# An antibody Fv against an MqsR family toxin from Shewanella

This site on a type II toxin-antitoxin MqsR family toxin from Shewanella posed a problem of mixed chemistry. A short helix carried an exposed phenylalanine, two arginines and two aspartates, while the neighbouring strands presented two lysines and a tyrosine. A binder had to cover the hydrophobic groups while accommodating opposite charges at close quarters.

Target sequence: MVTSKRKPTYNLTSIQKALKTVKTLKMTFSARRDATDLGFDDQDVISAIQSIQAKDFYKTMPSIDPSYPYQDVYKFMYKELYIYIKFQDINGSFVVSFKEV

Starting Fv: VH: EVQLVESGGGLVQPGGSLRLSCVASGFTFSSDSMNWVRQAPGKGLEWLSYIYRNGSFKYYADSVKGRFTISRDNAKNSMYLQMNSLRAEDTAVYYCVRDDRRIIGGSIIINSISWGQGTLVTVSS VL: DIVMTQSPLSLPVTPGEPASISCRSSQSLEDFGDNYLDWYLQKPGQSPQLLIYLASNRLSGVPDRFSGSGSGTDFTLKISRVEAEDVGVYYCMQDLYPPTFGQGTRLEIK

This is the structural model for those sequences.
Amino acid sequence: MVTSKRKPTYNLTSIQKALKTVKTLKMTFSARRDATDLGFDDQDVISAIQSIQAKDFYKTMPSIDPSYPYQDVYKFMYKELYIYIKFQDINGSFVVSFKEV
Amino acid sequence: EVQLVESGGGLVQPGGSLRLSCVASGFTFSSDSMNWVRQAPGKGLEWLSYIYRNGSFKYYADSVKGRFTISRDNAKNSMYLQMNSLRAEDTAVYYCVRDDRRIIGGSIIINSISWGQGTLVTVSS
Amino acid sequence: DIVMTQSPLSLPVTPGEPASISCRSSQSLEDFGDNYLDWYLQKPGQSPQLLIYLASNRLSGVPDRFSGSGSGTDFTLKISRVEAEDVGVYYCMQDLYPPTFGQGTRLEIK
Repeated sequence: MVTSKRKPTYNLTSIQKALKTVKTLKMTFSARRDATDLGFDDQDVISAIQSIQAKDFYKTMPSIDPSYPYQDVYKFMYKELYIYIKFQDINGSFVVSFKEV
Repeated sequence: EVQLVESGGGLVQPGGSLRLSCVASGFTFSSDSMNWVRQAPGKGLEWLSYIYRNGSFKYYADSVKGRFTISRDNAKNSMYLQMNSLRAEDTAVYYCVRDDRRIIGGSIIINSISWGQGTLVTVSS
Repeated sequence: DIVMTQSPLSLPVTPGEPASISCRSSQSLEDFGDNYLDWYLQKPGQSPQLLIYLASNRLSGVPDRFSGSGSGTDFTLKISRVEAEDVGVYYCMQDLYPPTFGQGTRLEIK
């Protein structure tokens, strides 16, 4: 049985380091589409990620497929938007969700 | 009435190129994302490419990445697929597909998905 | 790529009877409470048409005898009473990841 965790799976500073340039930014298809719908280009997404603080951590989620790593969720304010972002490490840090709450 | 009309299909030899066009009417073309989807004769559907409504975000299936290029000209209500290095397995009917997806109040809303009638591409020696 | 597996691939149905089509994905399609799974119908000689989006939302104009359900990796399309106009090939499609379709289920009246 896989359960949600109350502490982050991944080090936030390491995530921010890995996702700090347009060339290194990795997002799922739907995450990028959702970010674009909110008016975020790649640099806007990077800037939002860099603004996240440890206190913004919301929860860790298990993947439904247990062969996939855990997902860390952050919720934070950026440019008047309350953003839900979800990270997962699949060969490096990945944005797997980017939505307005 | 929403209409999507594909053109530019035909017979081409392996290694050749074709450019497909999709002309849209009956809606505000610049407000909607667009896709190319193909269907080989007697086979299922295969998504090929996506382009965001202003052209700023494009995505390709692995099967066509590096060979096909999607583009749009919102002033002409048109979308294009430049197909290079064509192979026999690219033989299919090619559809342009309109997606009116919106995020309203945090919810994803789709009112319609419109498909053209398709244009046949045959890649054969 | 995300593999979408439909069953059955062929579905002969007596008119007026229910039908059920299963779709399984190789990875979860759930994100932020939404399941990124659509159902399409391609009637003979026609382009595909959307029936259901986000697993369970019926598109306007689609008869209420069609319903979608499921979450995560397992999804079902049900037709409560099959009519002659429902004949065609049904496809599931996911777009959480770069879009992929199931192989299709051919529904036929027997």

All structures and binding outcomes here were computed, not measured. H: and L: mark the binder's heavy and light chains, numbered sequentially rather than by an antibody scheme; unprefixed residues belong to the target. Each variant was built on and compared with the baseline, the best design up to that point.

## H:p.Tyr50Gln + L:p.Leu96Ser

This pair was predicted to weaken binding. H:Tyr50 in CDR-H2 had lain against Phe29 and Arg33, while the backbone of L:Leu96 in CDR-L3 had hydrogen-bonded to Ser30. Losing the aromatic cover may have hurt, but the variant could not be placed reliably, and neither edit was isolated.

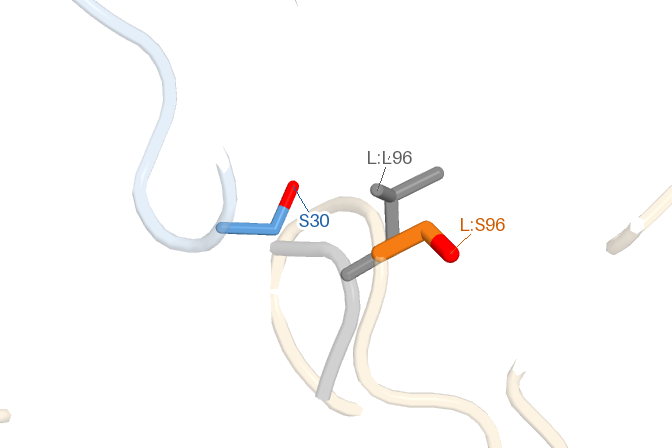
L:p.Leu96Ser beside Ser30, with the old side chain gray, the new one orange and target residues blue. Throughout, dashed lines are the polar contacts of just the one model drawn; the text goes by what most predictions agree on, which may be fewer bonds.

## H:p.Tyr59Val

Valine at this CDR-H2 position left predicted binding about the same and was not kept. It rested against Phe29 as the tyrosine had, suggesting that a small hydrophobic side chain sufficed.

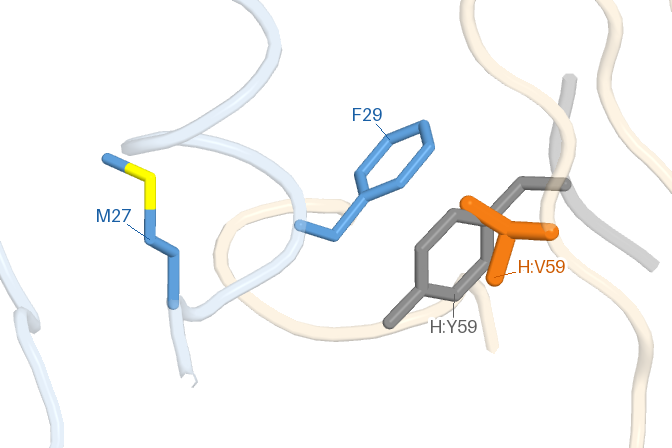
H:p.Tyr59Val with Met27 and Phe29.

## H:p.Tyr52Phe + L:p.Asp95Ser

Predicted binding hardly moved with these two edits, and the baseline stood. In CDR-H2, H:Phe52 lost the tyrosine's hydrogen bond to the Thr36 backbone but contacted Thr36 and Asp37. In CDR-L3, L:Ser95 gave up a salt bridge to Arg33 and only grazed the helix. Neither polar interaction seemed essential, perhaps because water competes for such groups.

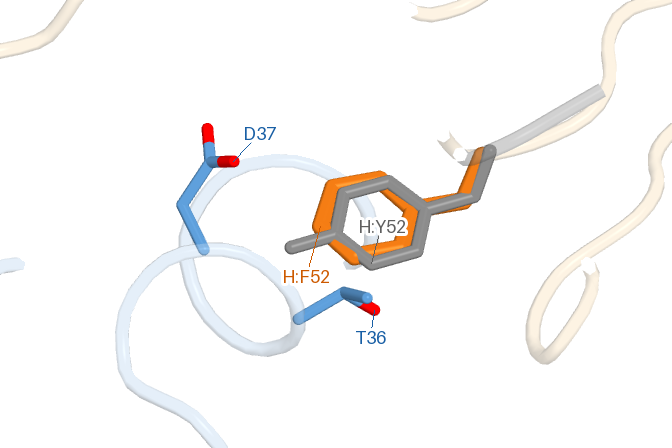
H:p.Tyr52Phe with Thr36 and Asp37.

## H:p.Arg101Tyr + L:p.Leu96Phe

The variant was predicted to bind much more weakly, and its orientation was uncertain. H:Arg101 in CDR-H3 had formed salt bridges with both Asp34 and Asp37, despite lying against the like-charged Arg33. Tyrosine could not replace that charge, although the extra bulk of L:Phe96 near Ser30 may also have contributed.

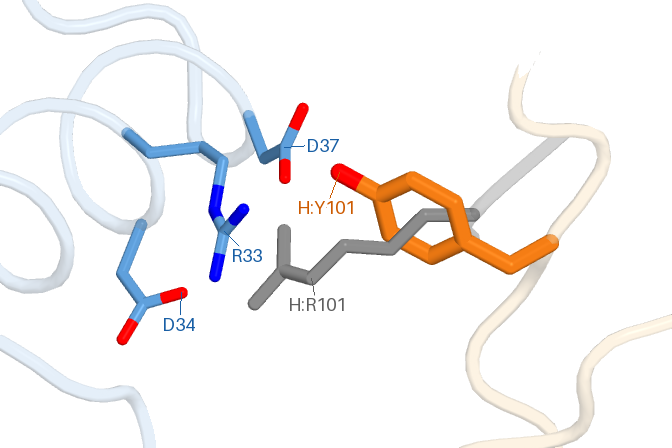
H:p.Arg101Tyr with Arg33, Asp34 and Asp37, overlaid on the baseline pose.

## H:p.Phe57Ile + H:p.Arg101Leu

Together these edits were predicted to weaken binding severely, leaving no dependable pose. Leucine offered the two aspartates no countercharge, and isoleucine removed the CDR-H2 ring that had packed against Arg32. Both replacements of H:Arg101 thus pointed to a need for its charge, though each came with a second edit.

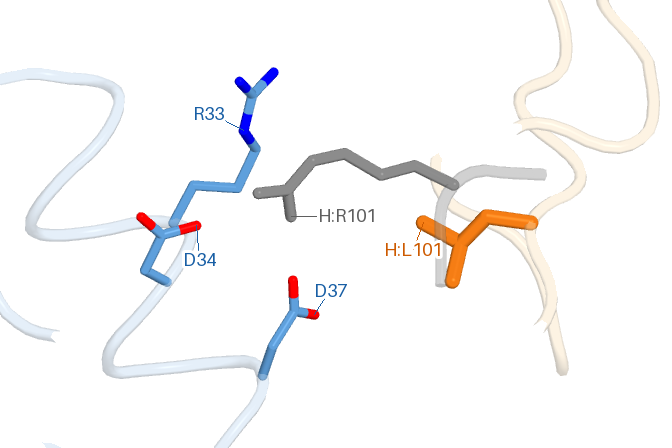
H:p.Arg101Leu with Arg33, Asp34 and Asp37, overlaid on the baseline pose.

## H:p.Tyr59Phe + L:p.Glu30Lys

This combination was predicted to bind more weakly and gave no trustworthy placement. H:Phe59 retained the ring that had met Phe29. L:Glu30 in CDR-L1 had only brushed Ile64 and Lys86, but reversing its charge near that lysine was the likelier, though unproven, cause.

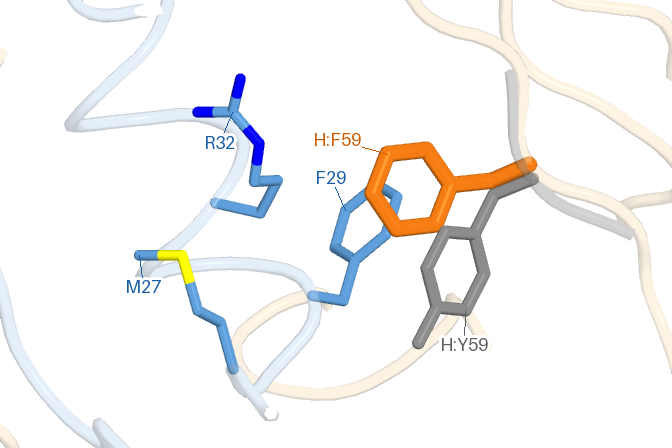
H:p.Tyr59Phe with Met27, Phe29 and Arg32.

## H:p.Arg53Phe + L:p.Pro99Asp

Binding was predicted to be far weaker with this pair, and the pose was unresolved. H:Arg53 in CDR-H2 had made only marginal contact with Asp37, while L:Pro99 in CDR-L3 had sat against Phe29. Removing a positive charge near an aspartate or putting a carboxylate beside a phenyl ring could each have been costly.

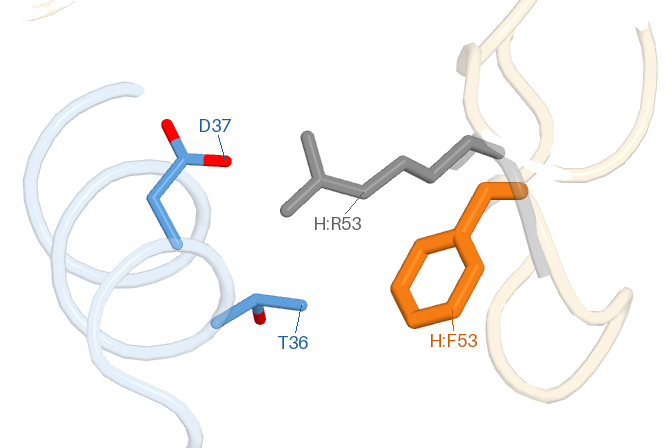
H:p.Arg53Phe with Thr36 and Asp37, overlaid on the baseline pose.

## H:p.Arg53Tyr + H:p.Phe57Tyr

The two tyrosines were predicted to weaken binding greatly, with no convincing complex. H:Tyr57 merely added a hydroxyl to the ring that had met Arg32, so suspicion fell again on losing H:Arg53. Its charge may have mattered more than its slight contact with Asp37 suggested.

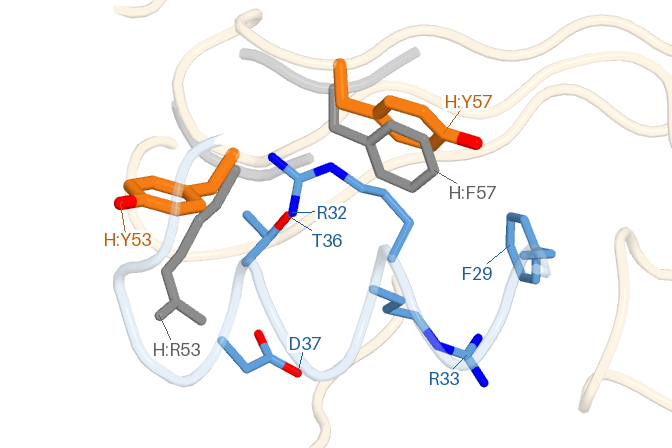
H:p.Arg53Tyr + H:p.Phe57Tyr with Phe29, Arg32, Arg33, Thr36 and Asp37, overlaid on the baseline pose.

## L:p.Leu96Trp

On its own, this edit was predicted to weaken binding. The leucine had engaged Ser30 through its backbone, and the bulky indole may have disturbed that close approach, though the pose was too uncertain to tell.

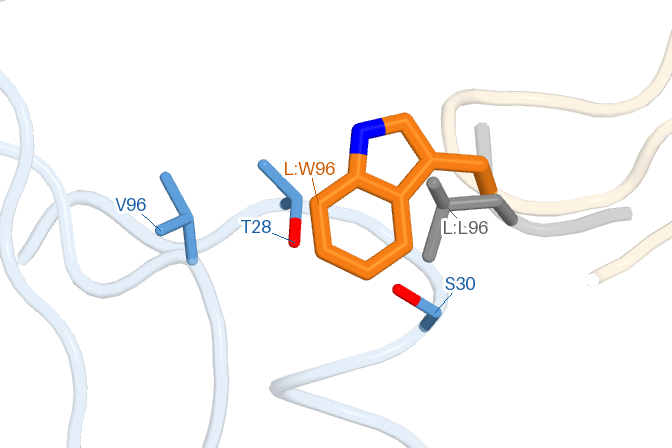
L:p.Leu96Trp with Thr28, Ser30 and Val96.

## L:p.Pro98Trp

Tryptophan at this CDR-L3 position was predicted to strengthen binding, and the variant became the baseline. Both proline and tryptophan contacted Phe29, but the indole probably covered more of its exposed ring.

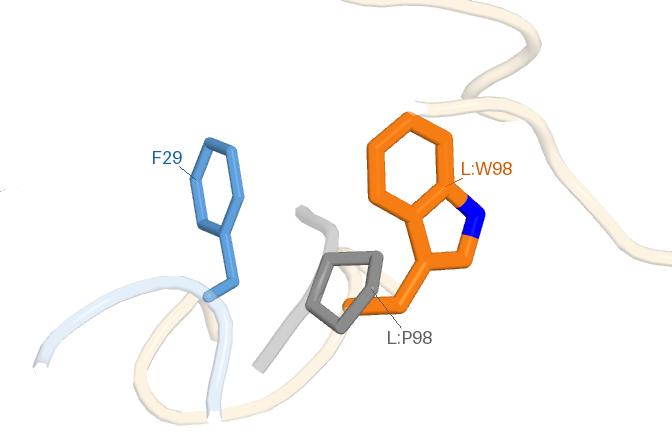
L:p.Pro98Trp with Phe29.

## L:p.Ser28Asn + L:p.Phe32Tyr

These CDR-L1 edits made no clear difference to predicted binding and were dropped. L:Asn28 still met Ile64, and L:Tyr32 still lay against Tyr84 and Lys99, as suited such conservative changes. Elsewhere, Asp37 lost a hydrogen bond from H:Tyr52 and a salt bridge from H:Arg53, both present in the new baseline, without evident cost.

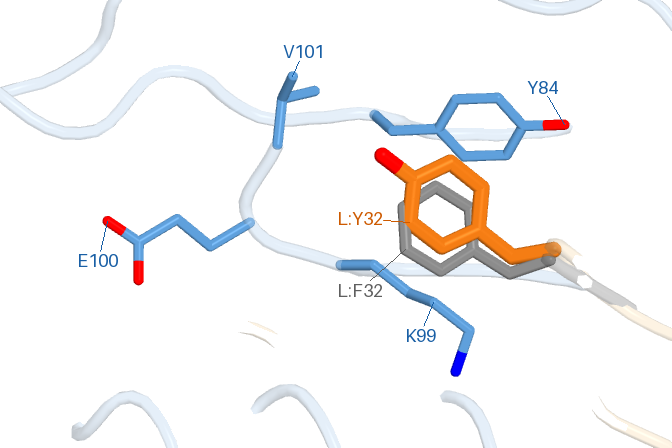
L:p.Phe32Tyr with Tyr84, Lys99, Glu100 and Val101.

## H:p.Ser56Gln + H:p.Tyr59Gln

With two glutamines in CDR-H2, the Fv was predicted to bind far more weakly and could not be positioned with confidence. H:Ser56 had scarcely reached Thr36, whereas H:Tyr59 had covered Phe29. Since valine had been tolerated there, the amide's polarity was a plausible culprit, although crowding by H:Gln56 remained possible.

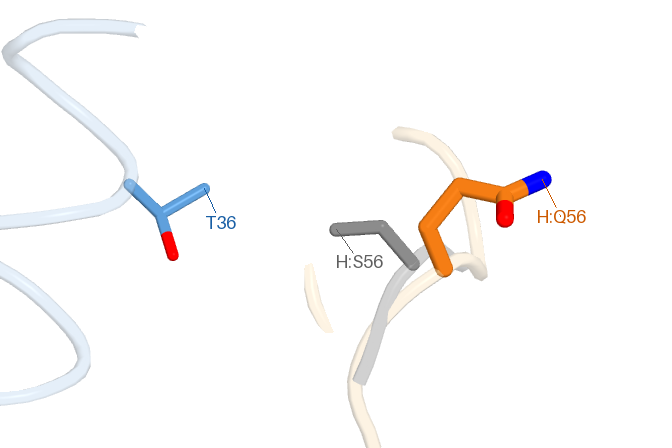
H:p.Ser56Gln with Thr36, overlaid on the baseline pose.

## L:p.Gln27Leu + L:p.Phe32Gly

This CDR-L1 variant was predicted to bind more weakly. L:Leu27 preserved the glutamine's contact with Tyr68, but L:Gly32 abandoned Tyr84 and Lys99 and only skimmed Lys86. That lost packing probably outweighed a new contact between H:Ile103 and Asp34.

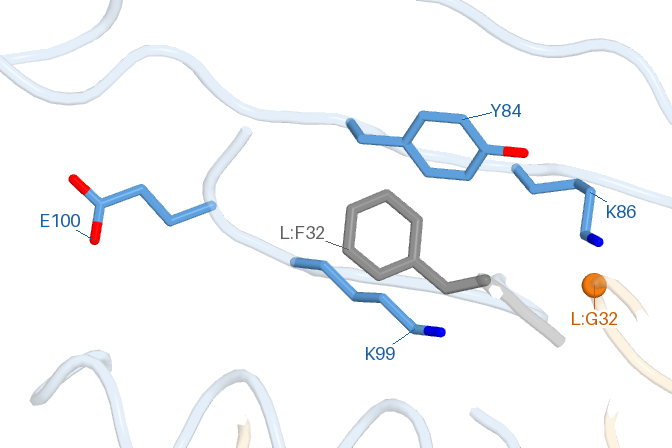
L:p.Phe32Gly with Tyr84, Lys86, Lys99 and Glu100.

## H:p.Tyr59Ile + L:p.Leu96His

The pair was predicted to strengthen binding and joined L:Trp98 in the baseline. H:Ile59 maintained hydrophobic contact with Phe29. L:His96 kept the backbone hydrogen bond to Ser30 and added bonds to Ser30 and the Phe29 backbone, while L:Asp31 gained packing against Ser97. Histidine, smaller than tryptophan and able to hydrogen-bond, may have suited this polar spot, but its share of the gain was not isolated.

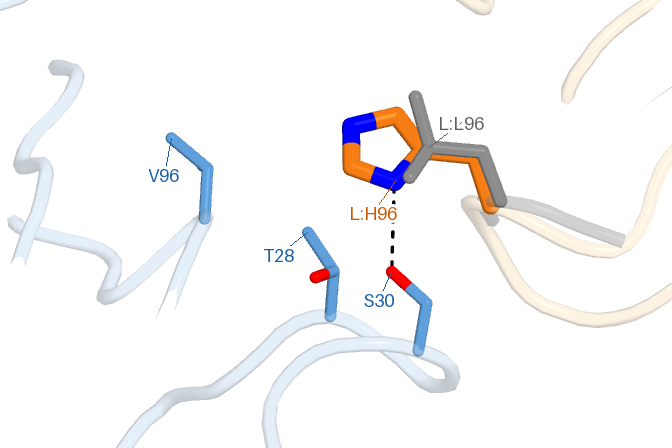
L:p.Leu96His with Thr28, Ser30 and Val96.

## H:p.Gly105Arg + L:p.Phe32Arg

With both arginines, the Fv was predicted to bind more tightly, and they were carried forward. Neither glycine nor arginine at H:105 in CDR-H3 held a persistent target contact. L:Arg32 kept the phenylalanine's packing against Tyr84 and Lys99, lost Val101 and added a hydrogen bond to the Glu100 backbone; L:Asp31 lost its packing against Ser97. A long side chain with a donor at its tip plausibly helped, though an indirect effect of H:Arg105 could not be excluded.

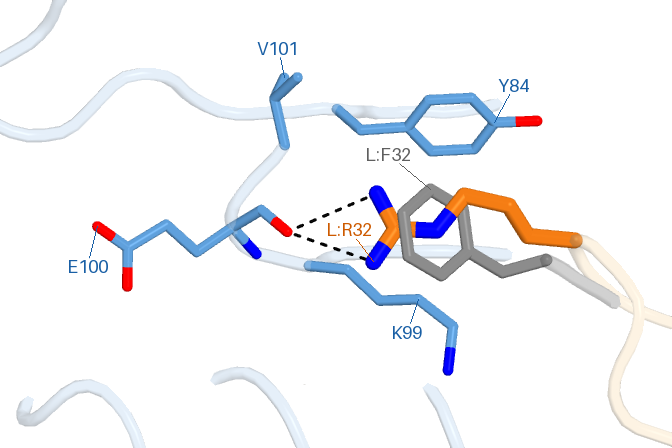
L:p.Phe32Arg with Tyr84, Lys99, Glu100 and Val101.

## The resulting design

The best design carried H:p.Tyr59Ile + H:p.Gly105Arg + L:p.Phe32Arg + L:p.Leu96His + L:p.Pro98Trp. It was predicted to bind much more tightly than the starting Fv, with a confidently modelled interface.

Final Fv: VH: EVQLVESGGGLVQPGGSLRLSCVASGFTFSSDSMNWVRQAPGKGLEWLSYIYRNGSFKIYADSVKGRFTISRDNAKNSMYLQMNSLRAEDTAVYYCVRDDRRIIRGSIIINSISWGQGTLVTVSS VL: DIVMTQSPLSLPVTPGEPASISCRSSQSLEDRGDNYLDWYLQKPGQSPQLLIYLASNRLSGVPDRFSGSGSGTDFTLKISRVEAEDVGVYYCMQDHYWPTFGQGTRLEIK

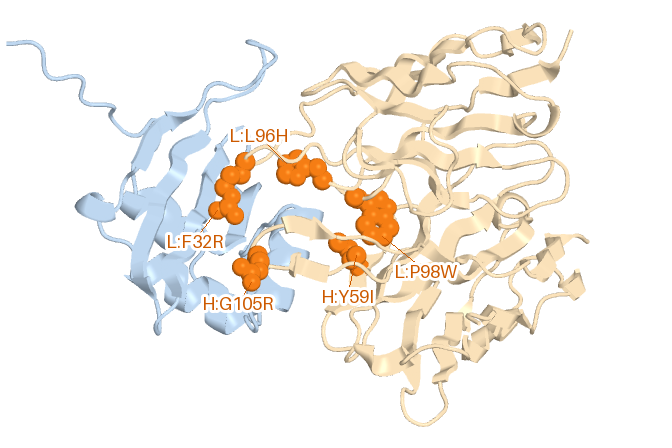
The final complex, with the target pale blue, the binder pale orange and side chains that differ from the start as orange spheres.

## What this target wants from a binder

The predictions favored hydrophobic cover for Phe29: tryptophan at L:98, the only gain traced to a single edit, alongside H:Tyr50, H:Ile59 and L:Pro99. They also favored keeping H:Arg53 and H:Arg101 opposite the helix aspartates, and histidine at L:96 beside Ser30. On the strands, the preferred design had a long side chain at L:32 against Tyr84 and Lys99, ending in a donor for the Glu100 backbone. L:Asp31 paired with Lys86 and Lys99, but was never varied.

The predictions disfavored tryptophan at L:96. Less certainly, because the edits came in pairs, they argued against glutamine or aspartate around Phe29, neutral replacements for either heavy-chain arginine facing the helix, lysine at L:30 and glycine at L:32.